Mutants of a minibinder against a bacterial HD/PDEase domain-containing protein

The target, a bacterial HD/PDEase domain-containing protein or one domain of it: MATATSDTADTLFAIIDAQGGREYGTEPVTQLQHALQCASLAEQAGAQPALIVACLLHDIGHLIDPDANKARARGEDARHEAQAERYLKQWFGPDVIQPARLHVDAKRYLCATDVGYYDSLSPASKHSLEMQGGPFDREDEQEFIALPYARDAVMLRRWDDMAKLPDAVTPPLSHFRHYIDAVKLR

The starting minibinder, 88 residues long: HPTRPELEEMLKVAIVDEKEAGEIFQPALQHYINLGDRDDEAEAAGDTGPDADDTKARAAEALKRSDATQKNFASAYVEKERLKELLA

Predicted starting complex, target first:
């Protein structure tokens, strides 16, 4: 049998490559371009390997579901995040999983704590924020930032917001294999 | 030693093979995930007995199929990428 090491990255890359040509919301990039840009921004910032992998994989739940556009129109984003977590837990620990899981709530945190952040959100992002309950209040801010890996999730959110440049040059998927190999549990 | 036109034809076949393997893997994975959700719900409700045992057995079989189709999908991806490298 082939080793689990080669199967893990190959499987994840097969998913990303096969589904990554789909549009990333209403932004001028594909899902693949978004994932590569997010991971590249983390790498350029000197993030640890687990956070780079979290950036690469944070939207994989949207790639697993063939009807993601229809599900998004119905406001079922939390379901895709739960499905992604169930799938990724087979190979990764909380250092990868938690930043990706928490990065949606990191938007609510930044809206509450970073004065200009709310005004920088697109109309679609403001709408989704409202459906999520709006910016965190003071108590929820403190609870969020006290969670393990919450600061990593905040950084992921910032890079996620930036990873929308149609002309940005990034390394290919194969460039990130050694980060996956370094952090996978199997 | 395949020629460049032979490699190009092999790549066209590999792209189709990867797509077909992915189309088999995706629903197998979803089926396994859905059975896992049902199993979690039954456990939370305290449901036991032959119907709960049957659900666990179906989830185990679905996991085996998901794993088998995943390996086929990953292998098809690797072959496609190998051929792309040779043609680059």

The site is mostly helical. The target offers a nonpolar patch made of Ala14, Ile15, Ile64 and the ring of Tyr87, along with charged residues such as Asp17 and Arg86. Two binder helices lie against this surface. All structures and binding outcomes here are computed predictions, and none has been measured. Mutations always refer to the binder, and each mutant is compared with the parent sequence, the best design up to that point.

What does Gln26Phe do in the first helix, where the glutamine hydrogen-bonds to the backbone of target Ile64? It is predicted to improve binding greatly, and the mutant becomes the parent sequence. The ring rests against target Ile15, Ala18 and Gln19, while binder Asp37 gains a salt bridge to target Arg79 and a hydrogen bond to target Gln83. Burying a broad nonpolar surface probably more than repays the lost hydrogen bond.

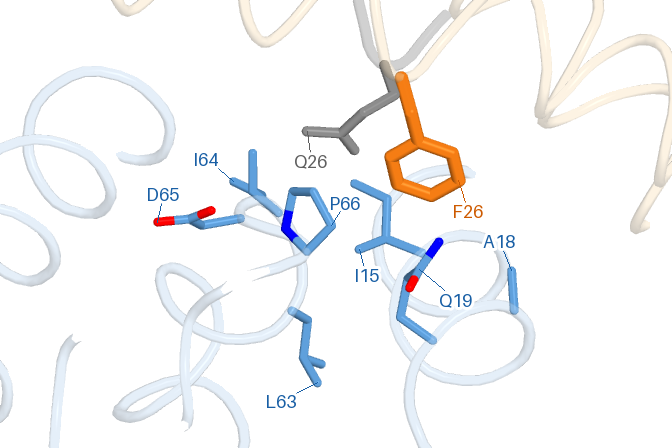
Gln26Phe, with the old side chain gray, the new one orange, and target residues including Ile15, Ala18, Gln19 and Ile64 blue. Dashes in these pictures mark polar contacts in a single prediction; a bond that most other predictions lack is treated as absent in the text.

How does Ile33Leu fare, given that the isoleucine touches target Ile64 and Gln83? This mutation is predicted to impair binding severely. The binder cannot be placed reliably, so its new contacts are unknown. Leucine has the same size but branches farther from the backbone, which suggests that shape matters here.

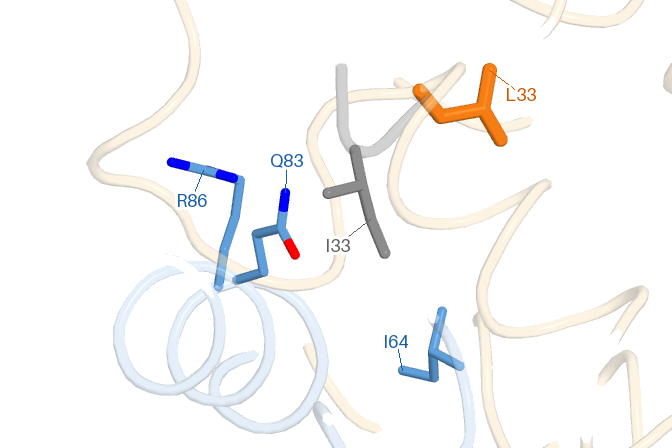
Ile33Leu overlaid on the parent's pose, near target Ile64, Gln83 and Arg86.

Binder Asp37 forms salt bridges with target Arg79 and Arg86 and a hydrogen bond with target Gln83, so what follows from Asp37Glu? Predicted binding is essentially unchanged, and the parent sequence stays. Glutamate keeps the links to target Arg79 and Gln83 but loses Arg86. These flexible partners seem able to accommodate a longer acid.

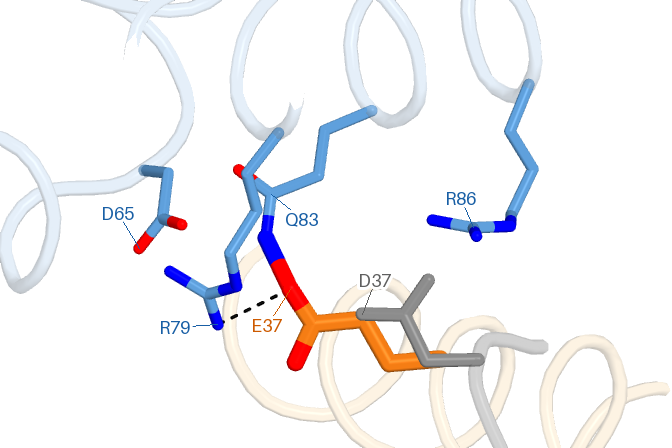
Asp37Glu beside target Arg79, Gln83 and Arg86.

What happens with Phe26Met + Phe73Ile, when the first ring covers target Ile15, Ala18 and Gln19, and the other, on the second helix, covers target Ala14, Ile15 and Ala18? The pair is predicted to impair binding greatly. Binder Met26 trades target Ala18 for Ile64, binder Ile73 reaches only target Ala14, and binder Ala74 loses target Thr11. Thinner coverage of the nonpolar patch is a likely cause, though neither mutation can be singled out.

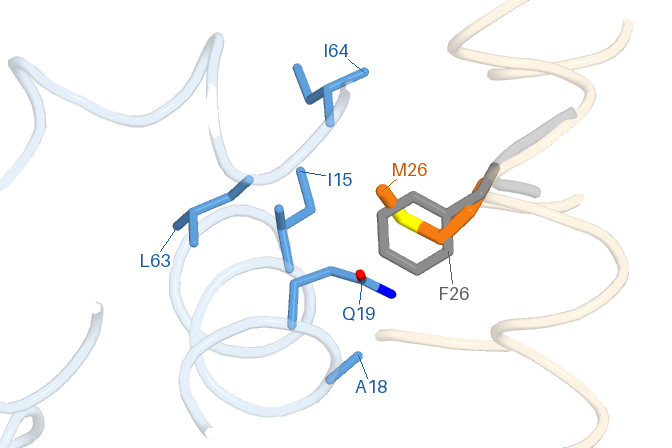
Phe26Met among target Ile15, Ala18, Gln19 and Ile64.

What is the effect of Leu63Lys + Arg65Tyr, at two second-helix positions with no lasting target contact? Together they are predicted to improve binding, and both are carried forward. Neither new side chain settles against the target, so the contacts do not explain the gain.

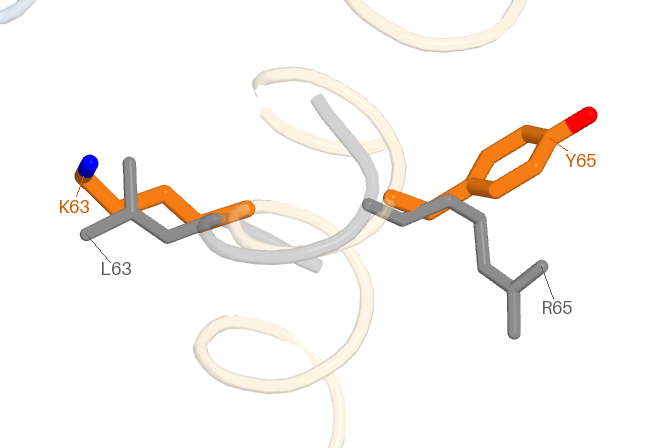
Leu63Lys + Arg65Tyr, with no target residue close enough to draw.

How does Gln30Met + Asp37Glu compare, where the glutamine leans on target Asp65 and the aspartate engages target Arg79, Gln83 and Arg86? It is predicted to impair binding sharply, and no dependable arrangement of the complex emerges. Since Asp37Glu alone makes little difference in an earlier parent sequence, suspicion falls on Gln30Met.

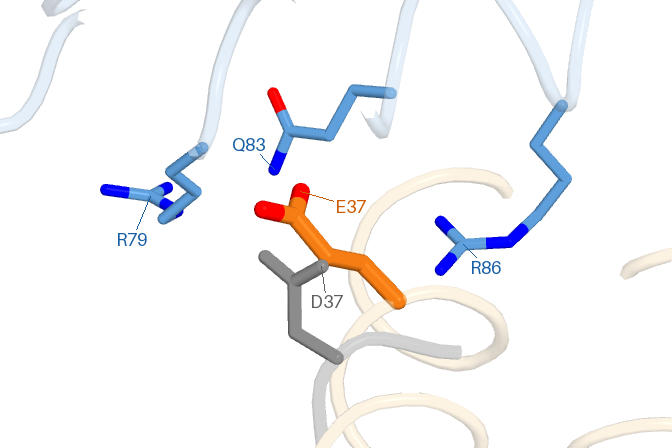
Asp37Glu overlaid on the parent's pose, near target Arg79, Gln83 and Arg86.

What comes of Phe26Tyr + Leu29Trp, with the phenylalanine against target Ile15, Ala18 and Gln19 and the leucine against target Ile64 and Tyr87? These mutations are predicted to impair binding greatly. Binder Tyr26 hydrogen-bonds to target Gln19 and touches Ile64, but leaves Ile15 and Ala18. Binder Trp29 adds target Gln83 to the leucine's partners, and further contacts appear elsewhere. The added bulk may shift the helix off its preferred seat, so extra contacts need not mean a better fit.

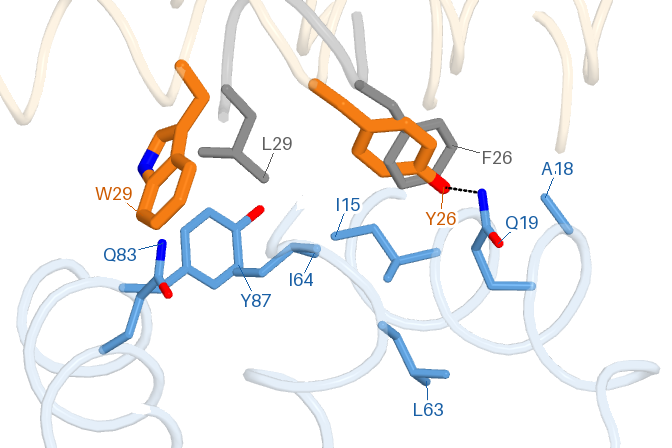
Phe26Tyr + Leu29Trp with target Ile15, Gln19, Ile64, Gln83 and Tyr87.

What does Gln30Met do alone, replacing the side chain that rests on target Asp65? Even by itself it is predicted to impair binding severely, leaving the binder's position uncertain. That is enough to account for the earlier result with Asp37Glu. Methionine is similar in length to glutamine but lacks the amide, which may suit this polar spot.

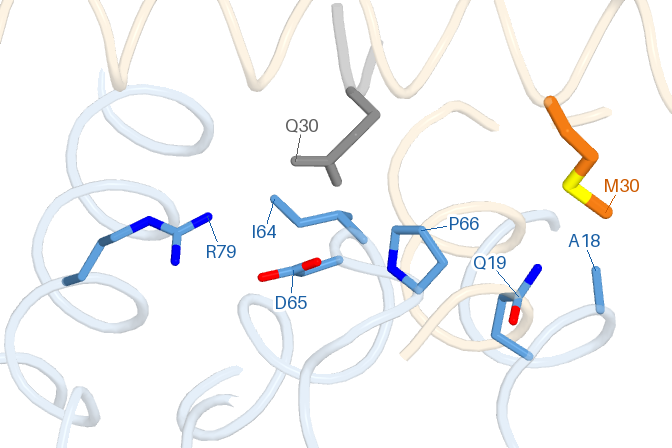
Gln30Met overlaid on the parent's pose, near target Ile64, Asp65 and Pro66.

Binder Gln70 touches target Thr11 and Trp91 and hydrogen-bonds to target Tyr87, so how does Gln70Leu fare? Leucine is predicted to impair binding greatly, with no trustworthy placement of the binder. Its side chain cannot form hydrogen bonds, and it may leave the target's tyrosine hydroxyl without a partner.

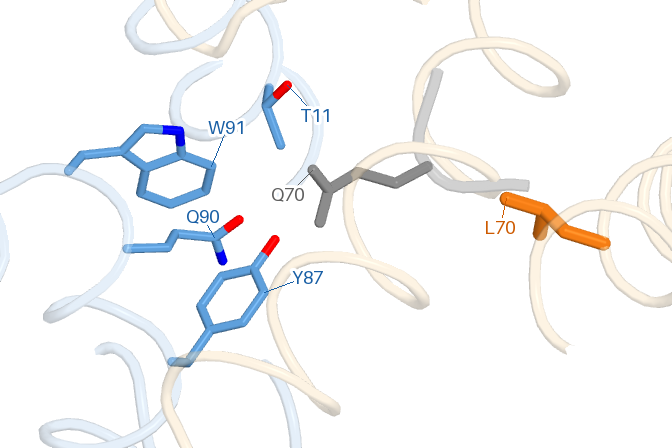
Gln70Leu overlaid on the parent's pose, near target Thr11, Tyr87 and Trp91.

What about Gln30Ala, which shortens the side chain lying against target Asp65? It too is predicted to impair binding severely, and its contacts cannot be read with confidence. With both a long and a short nonpolar replacement disfavored, glutamine's polarity or particular shape probably matters.

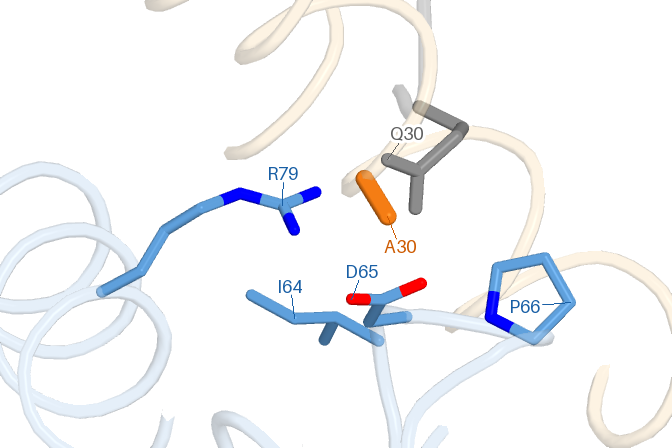
Gln30Ala overlaid on the parent's pose, near target Ile64, Asp65 and Pro66.

What results from Gln70His, at the glutamine that meets target Thr11, Tyr87 and Trp91? Histidine is predicted to impair binding, though less than leucine. It retains only target Thr11, which binder Ala74 no longer touches. The ring is polar, but apparently lacks the reach or geometry for the hydrogen bond to target Tyr87.

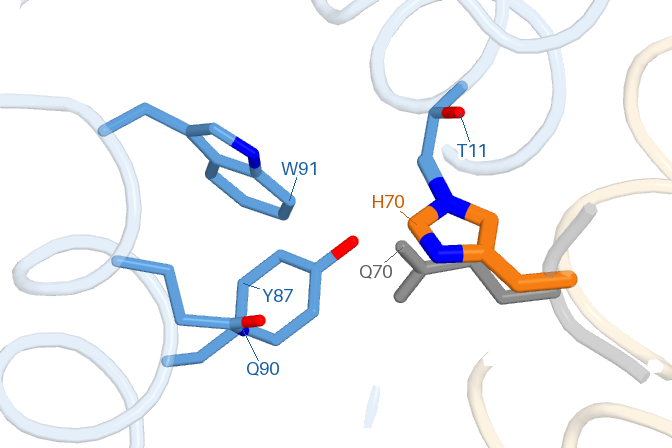
Gln70His beside target Thr11, Tyr87 and Trp91.

How does Gln30Arg + Gln70Leu perform, replacing one glutamine at target Asp65 and another at target Thr11, Tyr87 and Trp91? The combination is predicted to impair binding greatly, and the binder has no well-defined placement. Gln70Leu does this alone, so little can be inferred about the arginine.

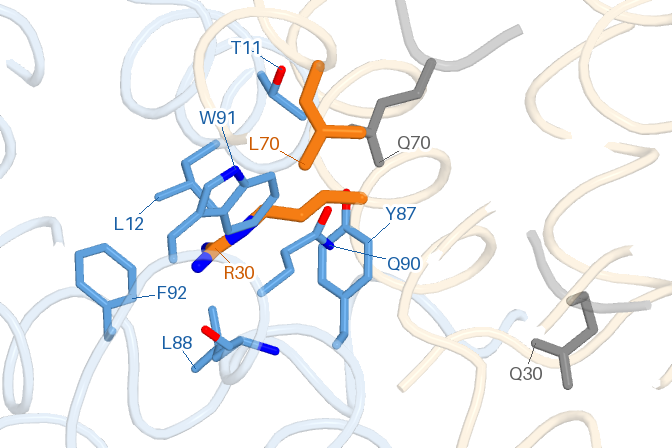
Gln30Arg + Gln70Leu overlaid on the parent's pose, with target Thr11, Tyr87 and Trp91.

What follows from Phe26Lys + Asp40Val, where the ring contacts target Ile15, Ala18 and Gln19 and the acid forms a salt bridge with target Arg86? The two are predicted to impair binding severely, and the modelled complex is too uncertain to show contacts. A charge on the nonpolar patch, the loss of the salt bridge, or both could be responsible.

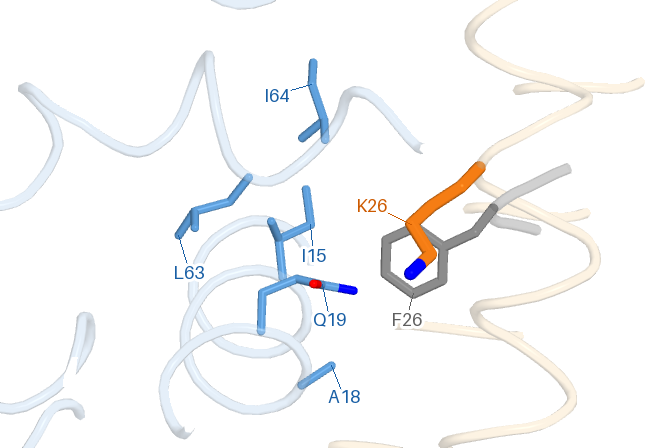
Phe26Lys with target Ile15, Ala18 and Gln19.

What does Tyr77Ala do to a second-helix position that spans target Phe13, Ala14 and Asp17? It is predicted to impair binding. Alanine reaches only target Ala14. Binder Lys80 also loses its salt bridge to target Asp17, and binder Asp37 its hydrogen bond to target Gln83. The ring probably both buries surface and steadies other contacts.

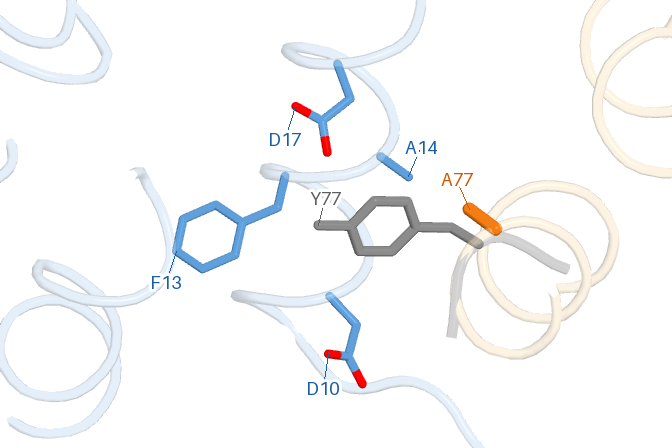
Tyr77Ala beside target Phe13, Ala14 and Asp17.

How does Asp39Val fare, at a first-helix position with no consistent target contact? Valine is predicted to improve binding and joins the parent sequence. It makes no lasting contact itself, but binder Ser75 gains a hydrogen bond to the backbone of target Ala4, and binder Val78 now touches target Ser6. The effect seems indirect, perhaps through a small adjustment of the helices.

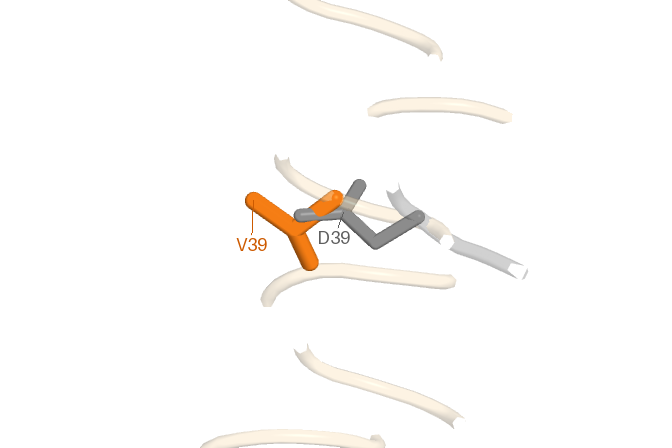
Asp39Val, with no target residue near enough to be shown.

What happens with Gln30Arg + Phe73Asn, when the glutamine now only grazes target Ile64, Asp65, Pro66 and Gln83 and the ring covers target Ala14, Ile15 and Ala18? This pair is predicted to impair binding greatly. Binder Arg30 forms a salt bridge with target Asp65, but binder Asn73 hardly reaches target Ala14 and Ile15, and the contacts of binder Ser75 with target Ala4 and binder Val78 with target Ser6 disappear. Lost nonpolar packing may outweigh the new ion pair, although the arginine could also be costly.

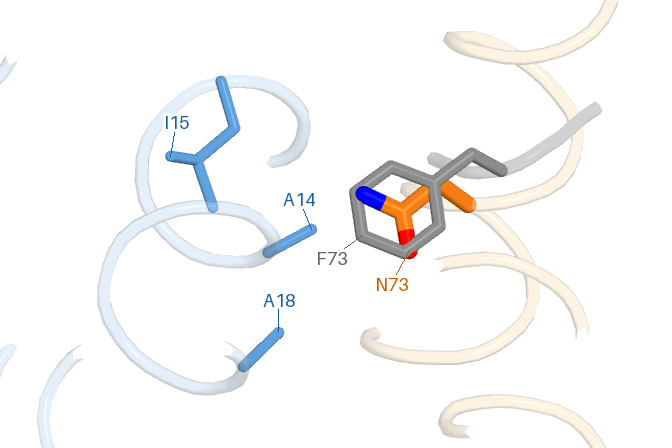
Phe73Asn facing target Ala14, Ile15 and Ala18.

What is the effect of Glu18Gly + Phe25Leu, where the glutamate sits near the like-charged target Asp17 and the ring touches target Ile15? These mutations are predicted to impair binding. Neither new residue holds a target contact, binder Phe26 trades target Ala18 for Ile64, and binder Gln70 loses target Trp91. Any relief of repulsion is perhaps outweighed by lost packing or by glycine loosening the first helix.

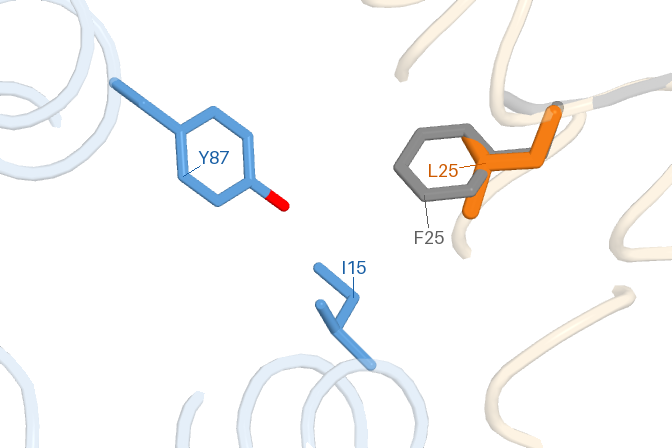
Phe25Leu with target Ile15 and Tyr87.

The best design overall carries Gln26Phe + Asp39Val + Leu63Lys + Arg65Tyr. Together these mutations are predicted to improve binding greatly over the start, and the interface is modelled with confidence.

Its sequence: HPTRPELEEMLKVAIVDEKEAGEIFFPALQHYINLGDRVDEAEAAGDTGPDADDTKARAAEAKKYSDATQKNFASAYVEKERLKELLA

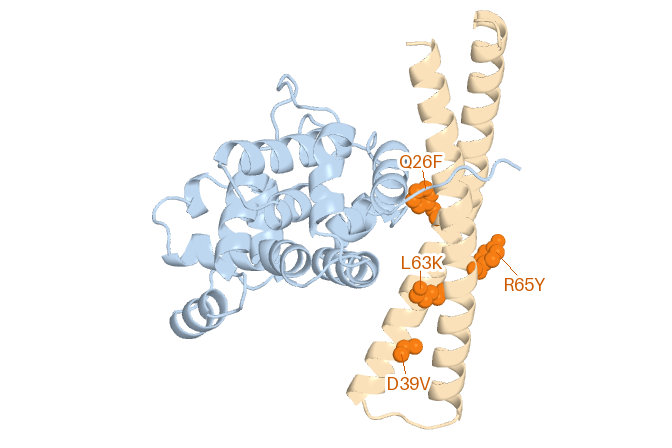
The whole final complex, with the target pale blue, the binder pale orange, and side chains that differ from the start as orange spheres.

The predictions favor a binder that covers the target helix from Phe13 to Gln19 with aromatic rings, using Phe26 and Tyr77, and probably Phe25 and Phe73, which are changed only in pairs. Binder Leu29 and Ile33 supply aliphatic packing against target Ile64, with isoleucine preferred to leucine at 33. Around this core, the favored binder has glutamine at 30, glutamine at 70 to hydrogen-bond with target Tyr87, and acids at 37 and 40 facing target Arg86, with either acid tolerated at 37. Away from the interface, binder Val39 and the pair Lys63 and Tyr65 are favored for reasons that remain unclear. The predictions argue against shrinking the rings or making them polar, enlarging positions 26 and 29 together, and replacing either glutamine, especially with a nonpolar side chain.